Interviewer: What is the target, and where does the binder sit?

Designer: It is a DUF2513 domain-containing protein from Enterococcus faecium. Our 69-residue helical minibinder lies across a site formed by helices, a strand and nearby loops. The structures and binding changes alike come from a computational model, with nothing measured.

Interviewer: The target sequence is: MDTKEYFEIYSVIINVFEKNNPKDMSDLFSELHDTDFIQSRLNNDFPPEELSKFTLNTVDNLLSDGLIRGKKIATKSGPIYIFDGLTTEGRKFLLNTNNKSGQFVEYVRDNGIPLDPTSISKAVINFLYFVFRKKPQ

The binder, our first working design, is: MSELDKLANETREYVDLMDDEDKVEFHSIAQRLGEAQLVRPTFTEEEKKLIEILKKLKKKYKKKYKELQ

Where does swapping binder Arg12 to Val leave us?

Designer: Far behind in predicted binding. Arg12, on the first helix, forms a salt bridge with target Asp24, hydrogen-bonds to Ser26 and rests against Asp27. Valine lacks the charge and reach for this acidic patch, which may be why the mutant has no reliable pose.

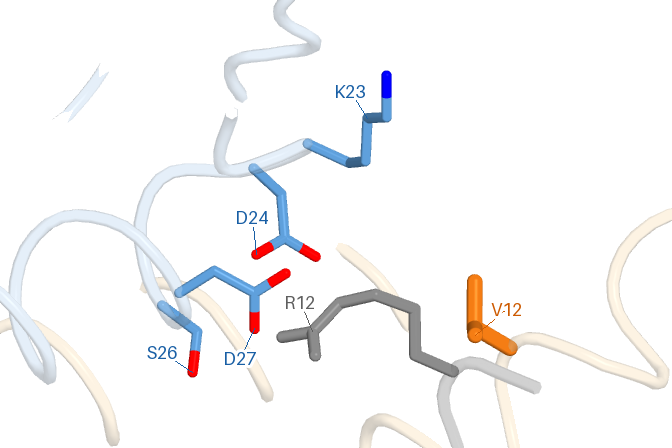
Arg12 to Val near target Asp24, Ser26 and Asp27, with the old side chain gray, the new one orange and target residues blue. The close-ups each come from a single predicted structure, whose polar contacts are dashed; the discussion ignores those that don't recur across predictions.

Interviewer: If we swap Val24 to Phe and Phe26 to His, should we expect improvement?

Designer: No, expect a steep decline. On the second helix, Val24 sits against target Thr75 and Phe26 grazes target Asp24. The mutant cannot be placed confidently, and either swap could be responsible.

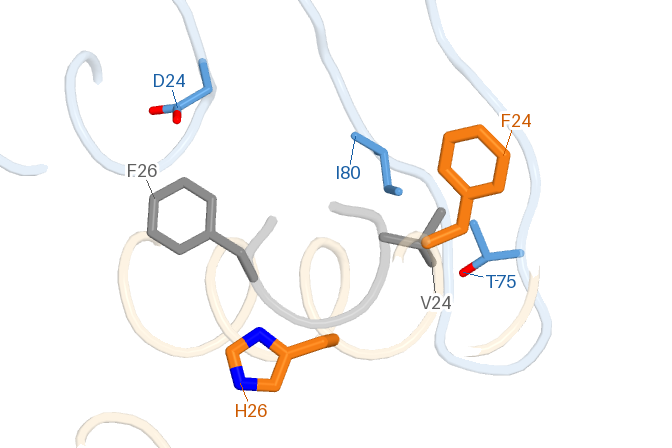
Val24 to Phe and Phe26 to His, with target Asp24, Thr75 and Ile80.

Interviewer: How would you classify His27 to Gln?

Designer: Strongly detrimental, by prediction. His27 hydrogen-bonds to target Asp24 and lies against Ile80 and Ile82. Glutamine can also form hydrogen bonds, yet the pose becomes uncertain, suggesting the ring's shape matters.

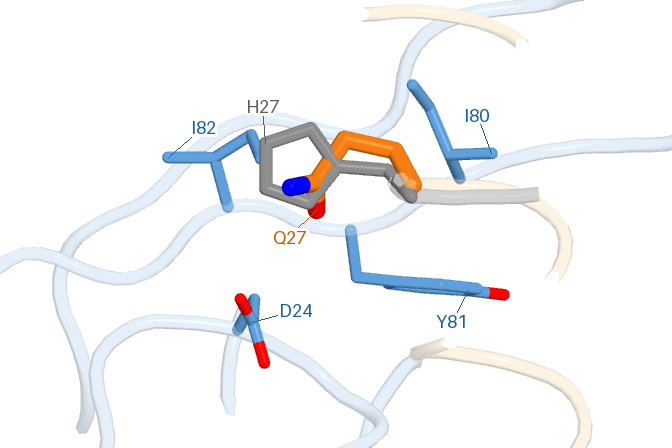
His27 to Gln, overlaid on the earlier design's pose, with target Asp24, Ile80 and Ile82.

Interviewer: Is the target held less tightly after Leu38 to Phe?

Designer: No, more tightly in the model. Leu38, on the second helix, nestles among target Phe29, Leu32, His33 and Ile38. Phenylalanine keeps those partners and reaches Ser52, probably filling this largely hydrophobic patch better. This becomes the working design.

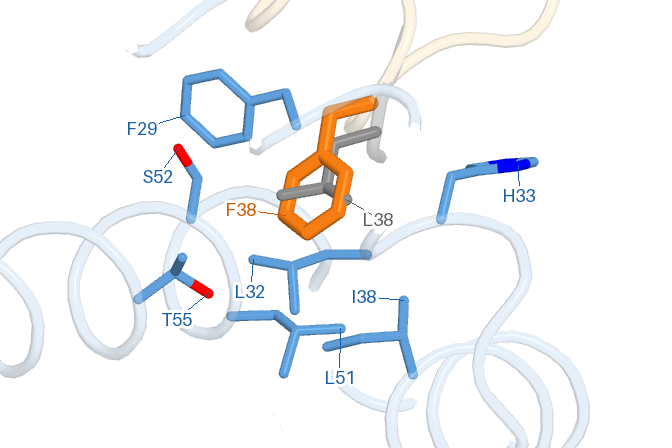
Leu38 to Phe among target Phe29, Leu32, His33, Ile38 and Ser52.

Interviewer: Any benefit from Glu35 to Tyr?

Designer: None, it's a major predicted liability. Glu35 lies against target Phe29 and hydrogen-bonds to Ser52. A rigid ring may fit poorly there, though the mutant offers no dependable pose to inspect.

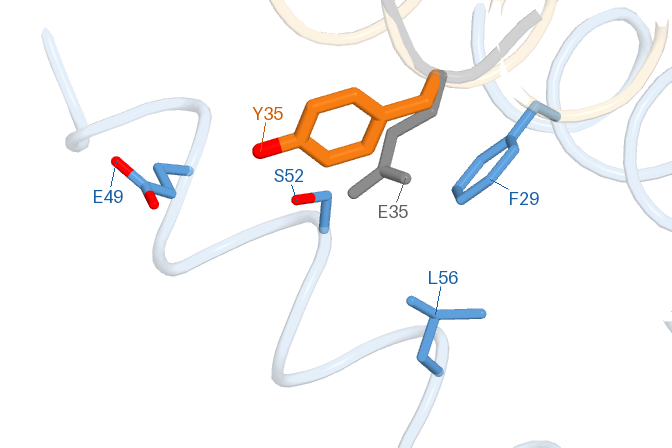
Glu35 to Tyr beside target Phe29 and Ser52.

Interviewer: Where does Asn9 to Ala with Gln31 to Asp stand?

Designer: Far behind the working design, as modelled. Asn9 only brushes target Asp27, and alanine makes no lasting contact. Gln31 hydrogen-bonds to the target backbone at Pro79 and Tyr81. The shorter aspartate bonds to the Ser26 backbone instead, with its negative charge near target Asp24. That looks unfavorable, but the two swaps aren't separated.

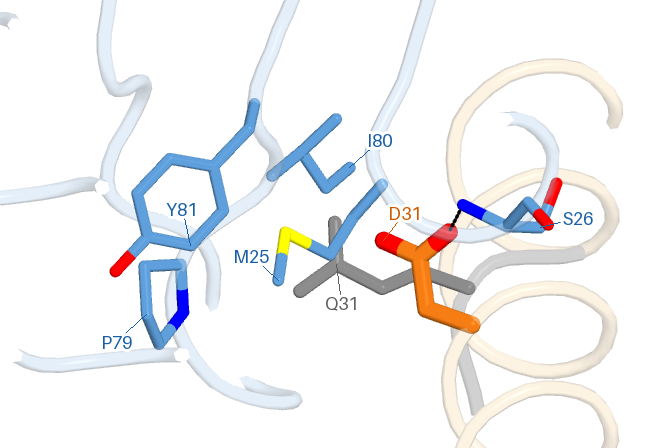
Gln31 to Asp with target Met25, Ser26, Pro79 and Tyr81.

Interviewer: Should Gln37 to Asn improve the binder?

Designer: No, expect a large decline, with no trustworthy pose. Gln37 only skims target His33, so the contacts don't explain this.

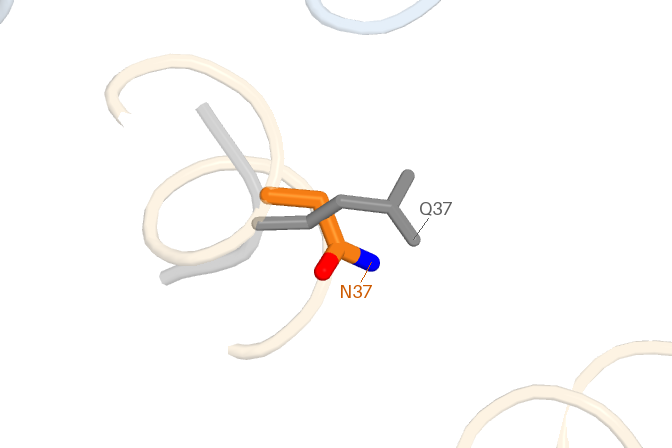
Gln37 to Asn, with no target residue close enough to draw.

Interviewer: Is Phe26 to Leu enhancing, neutral or detrimental?

Designer: Severely detrimental in the prediction, and the binder's placement becomes unclear. Phe26 hardly meets target Asp24. Its ring might support the binder's own fold, which would also fit the earlier mutant containing histidine there.

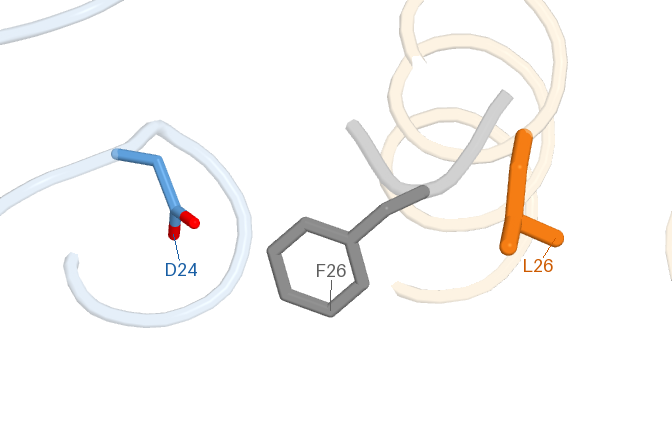
Phe26 to Leu near target Asp24.

Interviewer: Does binding loosen with Leu4 to Phe plus Leu50 to Glu?

Designer: No, it's predicted to tighten, and both join the working design. Neither leucine has a consistent target contact. Phe4 just reaches target Ser26, Glu50 on the third helix still has no partner there, and binder Arg12 gains contact with target Lys23. Neither swap can take the credit alone.

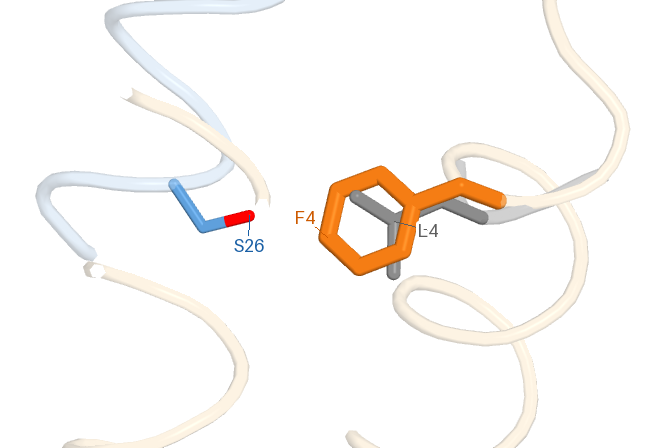
Leu4 to Phe near target Ser26.

Interviewer: Anything gained from Gln31 to Val?

Designer: No, a heavy predicted loss. Valine still touches target Met25 but cannot hydrogen-bond to the backbone at Pro79 and Tyr81, the likely cost. Other contacts shift too, with binder Val39 leaving target Pro48.

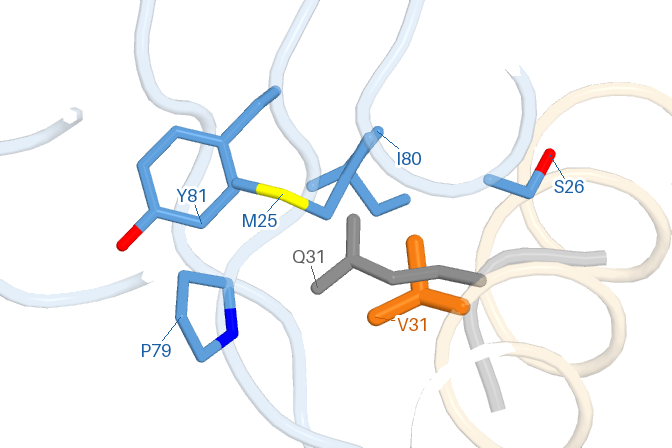
Gln31 to Val with target Met25, Pro79 and Tyr81.

Interviewer: How does Ser28 to Leu compare with the working design?

Designer: About level in computed binding. Serine lightly touches target Thr75 and Ile80, while leucine settles against Ser77 and Ile80. The added contact brings no clear advantage, so serine stays.

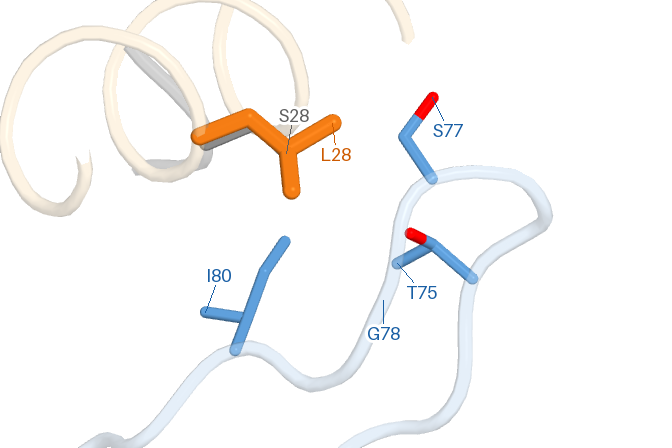
Ser28 to Leu beside target Thr75, Ser77 and Ile80.

Interviewer: Would you expect improvement from Arg12 to Phe?

Designer: No, I'd expect a sharp decline. The ring keeps contact with target Lys23 but loses Asp27 and the Asp24 salt bridge. As with valine, the missing positive charge probably matters.

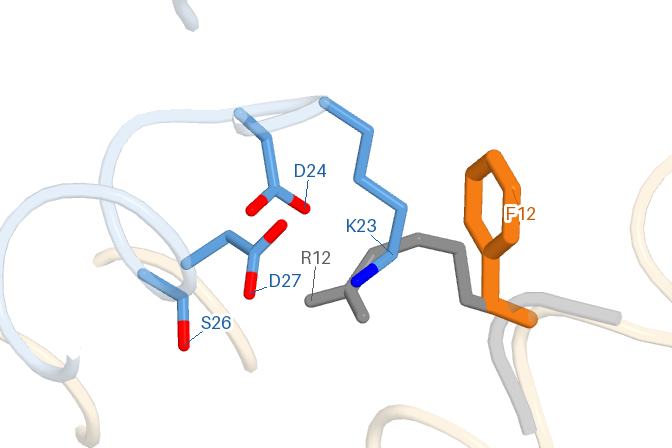
Arg12 to Phe with target Lys23, Asp24 and Asp27.

Interviewer: How do you class Gln31 to Phe?

Designer: Neutral, by prediction. The backbone hydrogen bonds disappear, but the ring lies against target Met25, Phe29, Leu56, Pro79 and Tyr81. Broad packing plausibly compensates in a way the small valine cannot. Gln31 stays.

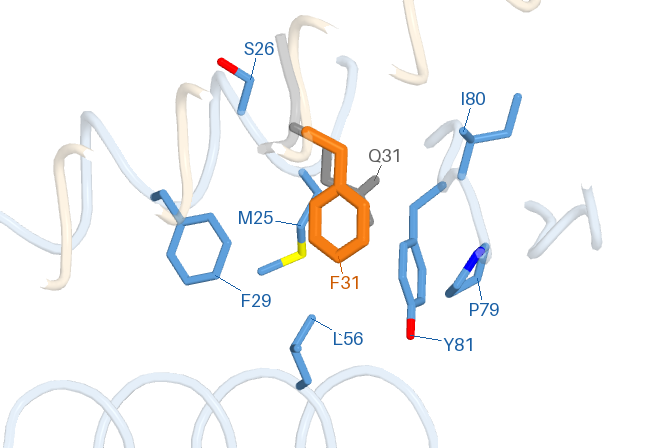
Gln31 to Phe among target Met25, Phe29, Leu56, Pro79 and Tyr81.

Interviewer: Is the grip weaker after Asp5 to Glu?

Designer: No, about equal in the model. From the first helix, both acids hydrogen-bond to target Ser30. Glutamate also leans against that serine, to little effect, and isn't kept.

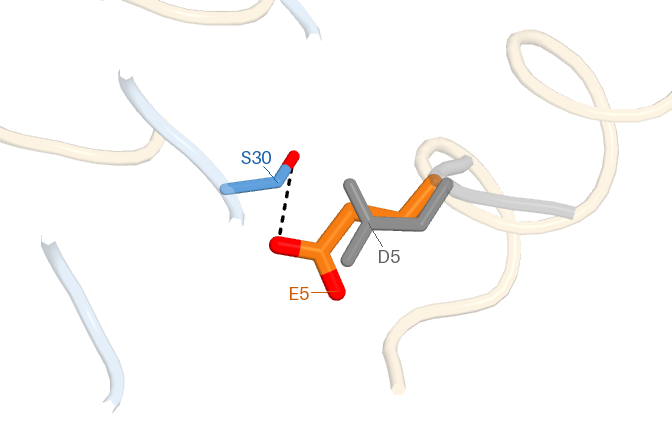
Asp5 to Glu beside target Ser30.

Interviewer: Any binding benefit from Phe38 to Lys?

Designer: None, it's predicted to do serious harm. In the working design, Phe38 contacts target Phe29, His33, Ile38, Leu51 and Ser52. Lysine yields no convincing pose, probably because burying a charge among those mostly oily groups is costly.

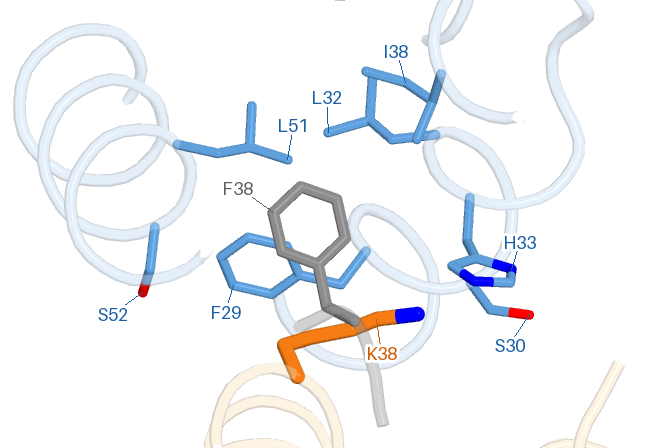
Phe38 to Lys among target Phe29, His33, Ile38 and Leu51.

Interviewer: Where does Ala30 to Leu stand?

Designer: Level, as predicted binding goes. The backbone hydrogen bond to target Ser26 persists, and leucine adds packing there. Meanwhile binder Arg12 and His27 lose packing against target Lys23 and Asp24 respectively, perhaps cancelling the gain. Alanine stays.

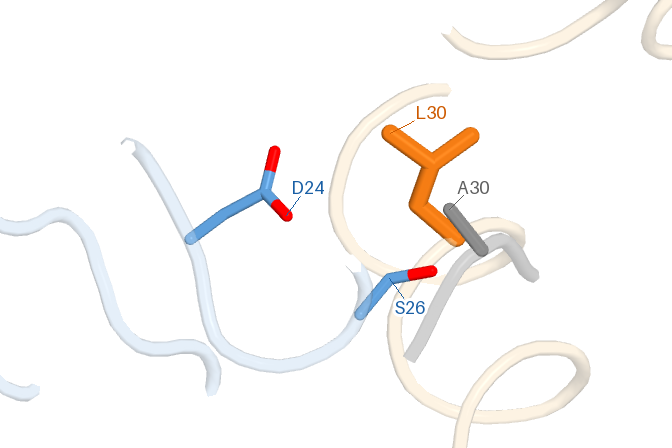
Ala30 to Leu near target Asp24 and Ser26.

Interviewer: If we introduce Asp5 to Tyr, should the binder improve?

Designer: Yes, improvement is expected. Tyrosine trades the hydrogen bond to target Ser30 for contact across Phe29, Ser30 and His33, a surface that seems to suit a ring. Binder Arg12 also gains a hydrogen bond to target Ser26 and a salt bridge with Asp27, though binder Ala30 loses its backbone bond. Tyr5 enters the working design.

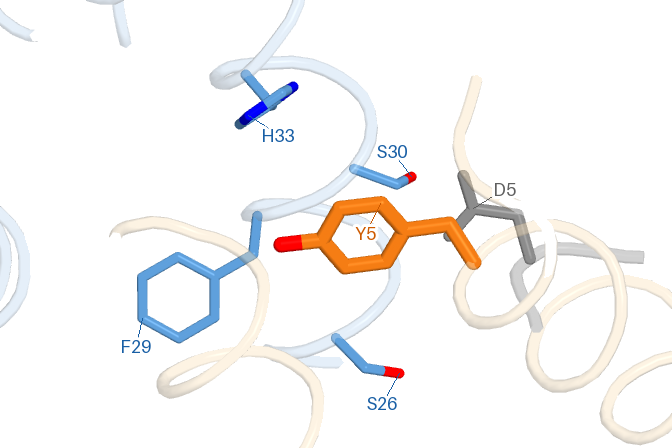
Asp5 to Tyr with target Phe29, Ser30 and His33.

Interviewer: Is Arg32 to Tyr helpful, neutral or harmful?

Designer: Neutral in the model. Arg32 only grazes target Ser77, and tyrosine finds no lasting partner, so little changes at the interface. Arginine stays.

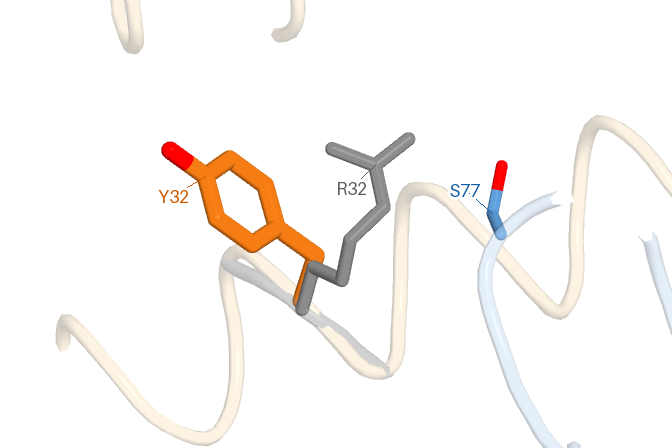
Arg32 to Tyr near target Ser77.

Interviewer: Is the target bound less tightly after Arg12 to Trp?

Designer: Yes, predicted binding is weaker. Tryptophan touches target Lys23 and Asp24 but gives up the salt bridges and the Ser26 hydrogen bond. Binder His27 also loses target Asp24, and binder Tyr5 loses target His33. Bulk apparently cannot replace charge here.

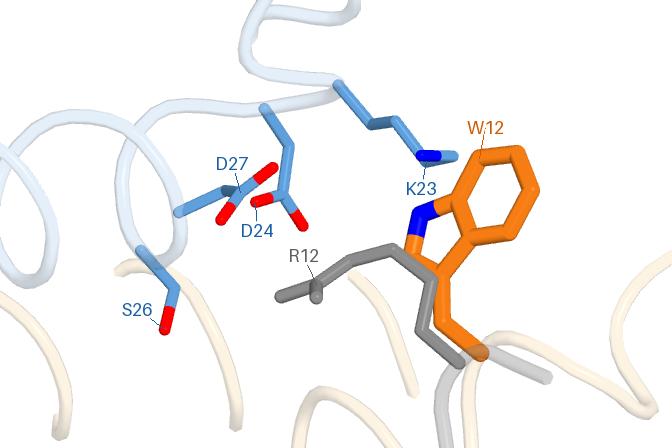
Arg12 to Trp with target Lys23, Asp24, Ser26 and Asp27.

Interviewer: Which design ranks best overall?

Designer: The one carrying Leu4 to Phe, Asp5 to Tyr, Leu38 to Phe and Leu50 to Glu. It has a confidently modelled interface and far better predicted binding than the start.

Its sequence is: MSEFYKLANETREYVDLMDDEDKVEFHSIAQRLGEAQFVRPTFTEEEKKEIEILKKLKKKYKKKYKELQ

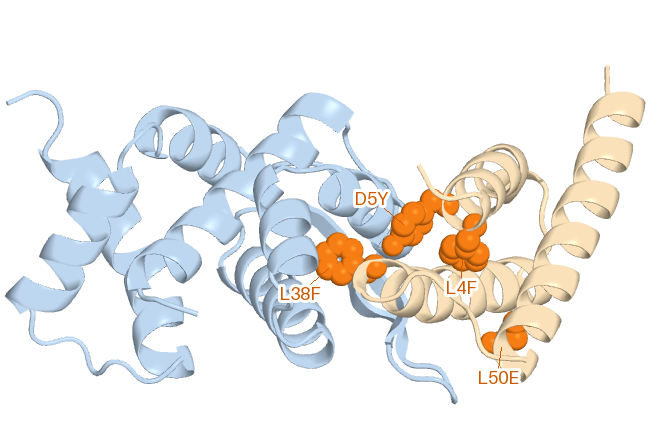
The whole final complex, target pale blue and binder pale orange, with side chains that differ from the start as orange spheres.

Interviewer: What does this target want from a binder?

Designer: The predictions favor aromatic rings at binder positions 5 and 38, against the target surface around Phe29 and His33, and arginine at 12, facing target Asp24 and Asp27. Along the second helix, they favor His27 spanning target Asp24 and the strand's isoleucines, and Glu35 hydrogen-bonding to target Ser52. Position 31 suits either glutamine reaching the strand backbone or phenylalanine packing broadly.

They argue against uncharged replacements at 12, lysine at 38, tyrosine at 35 and short side chains at 31. They also favor keeping binder Phe26 and Gln37, where even conservative swaps are costly despite how little those residues touch the target.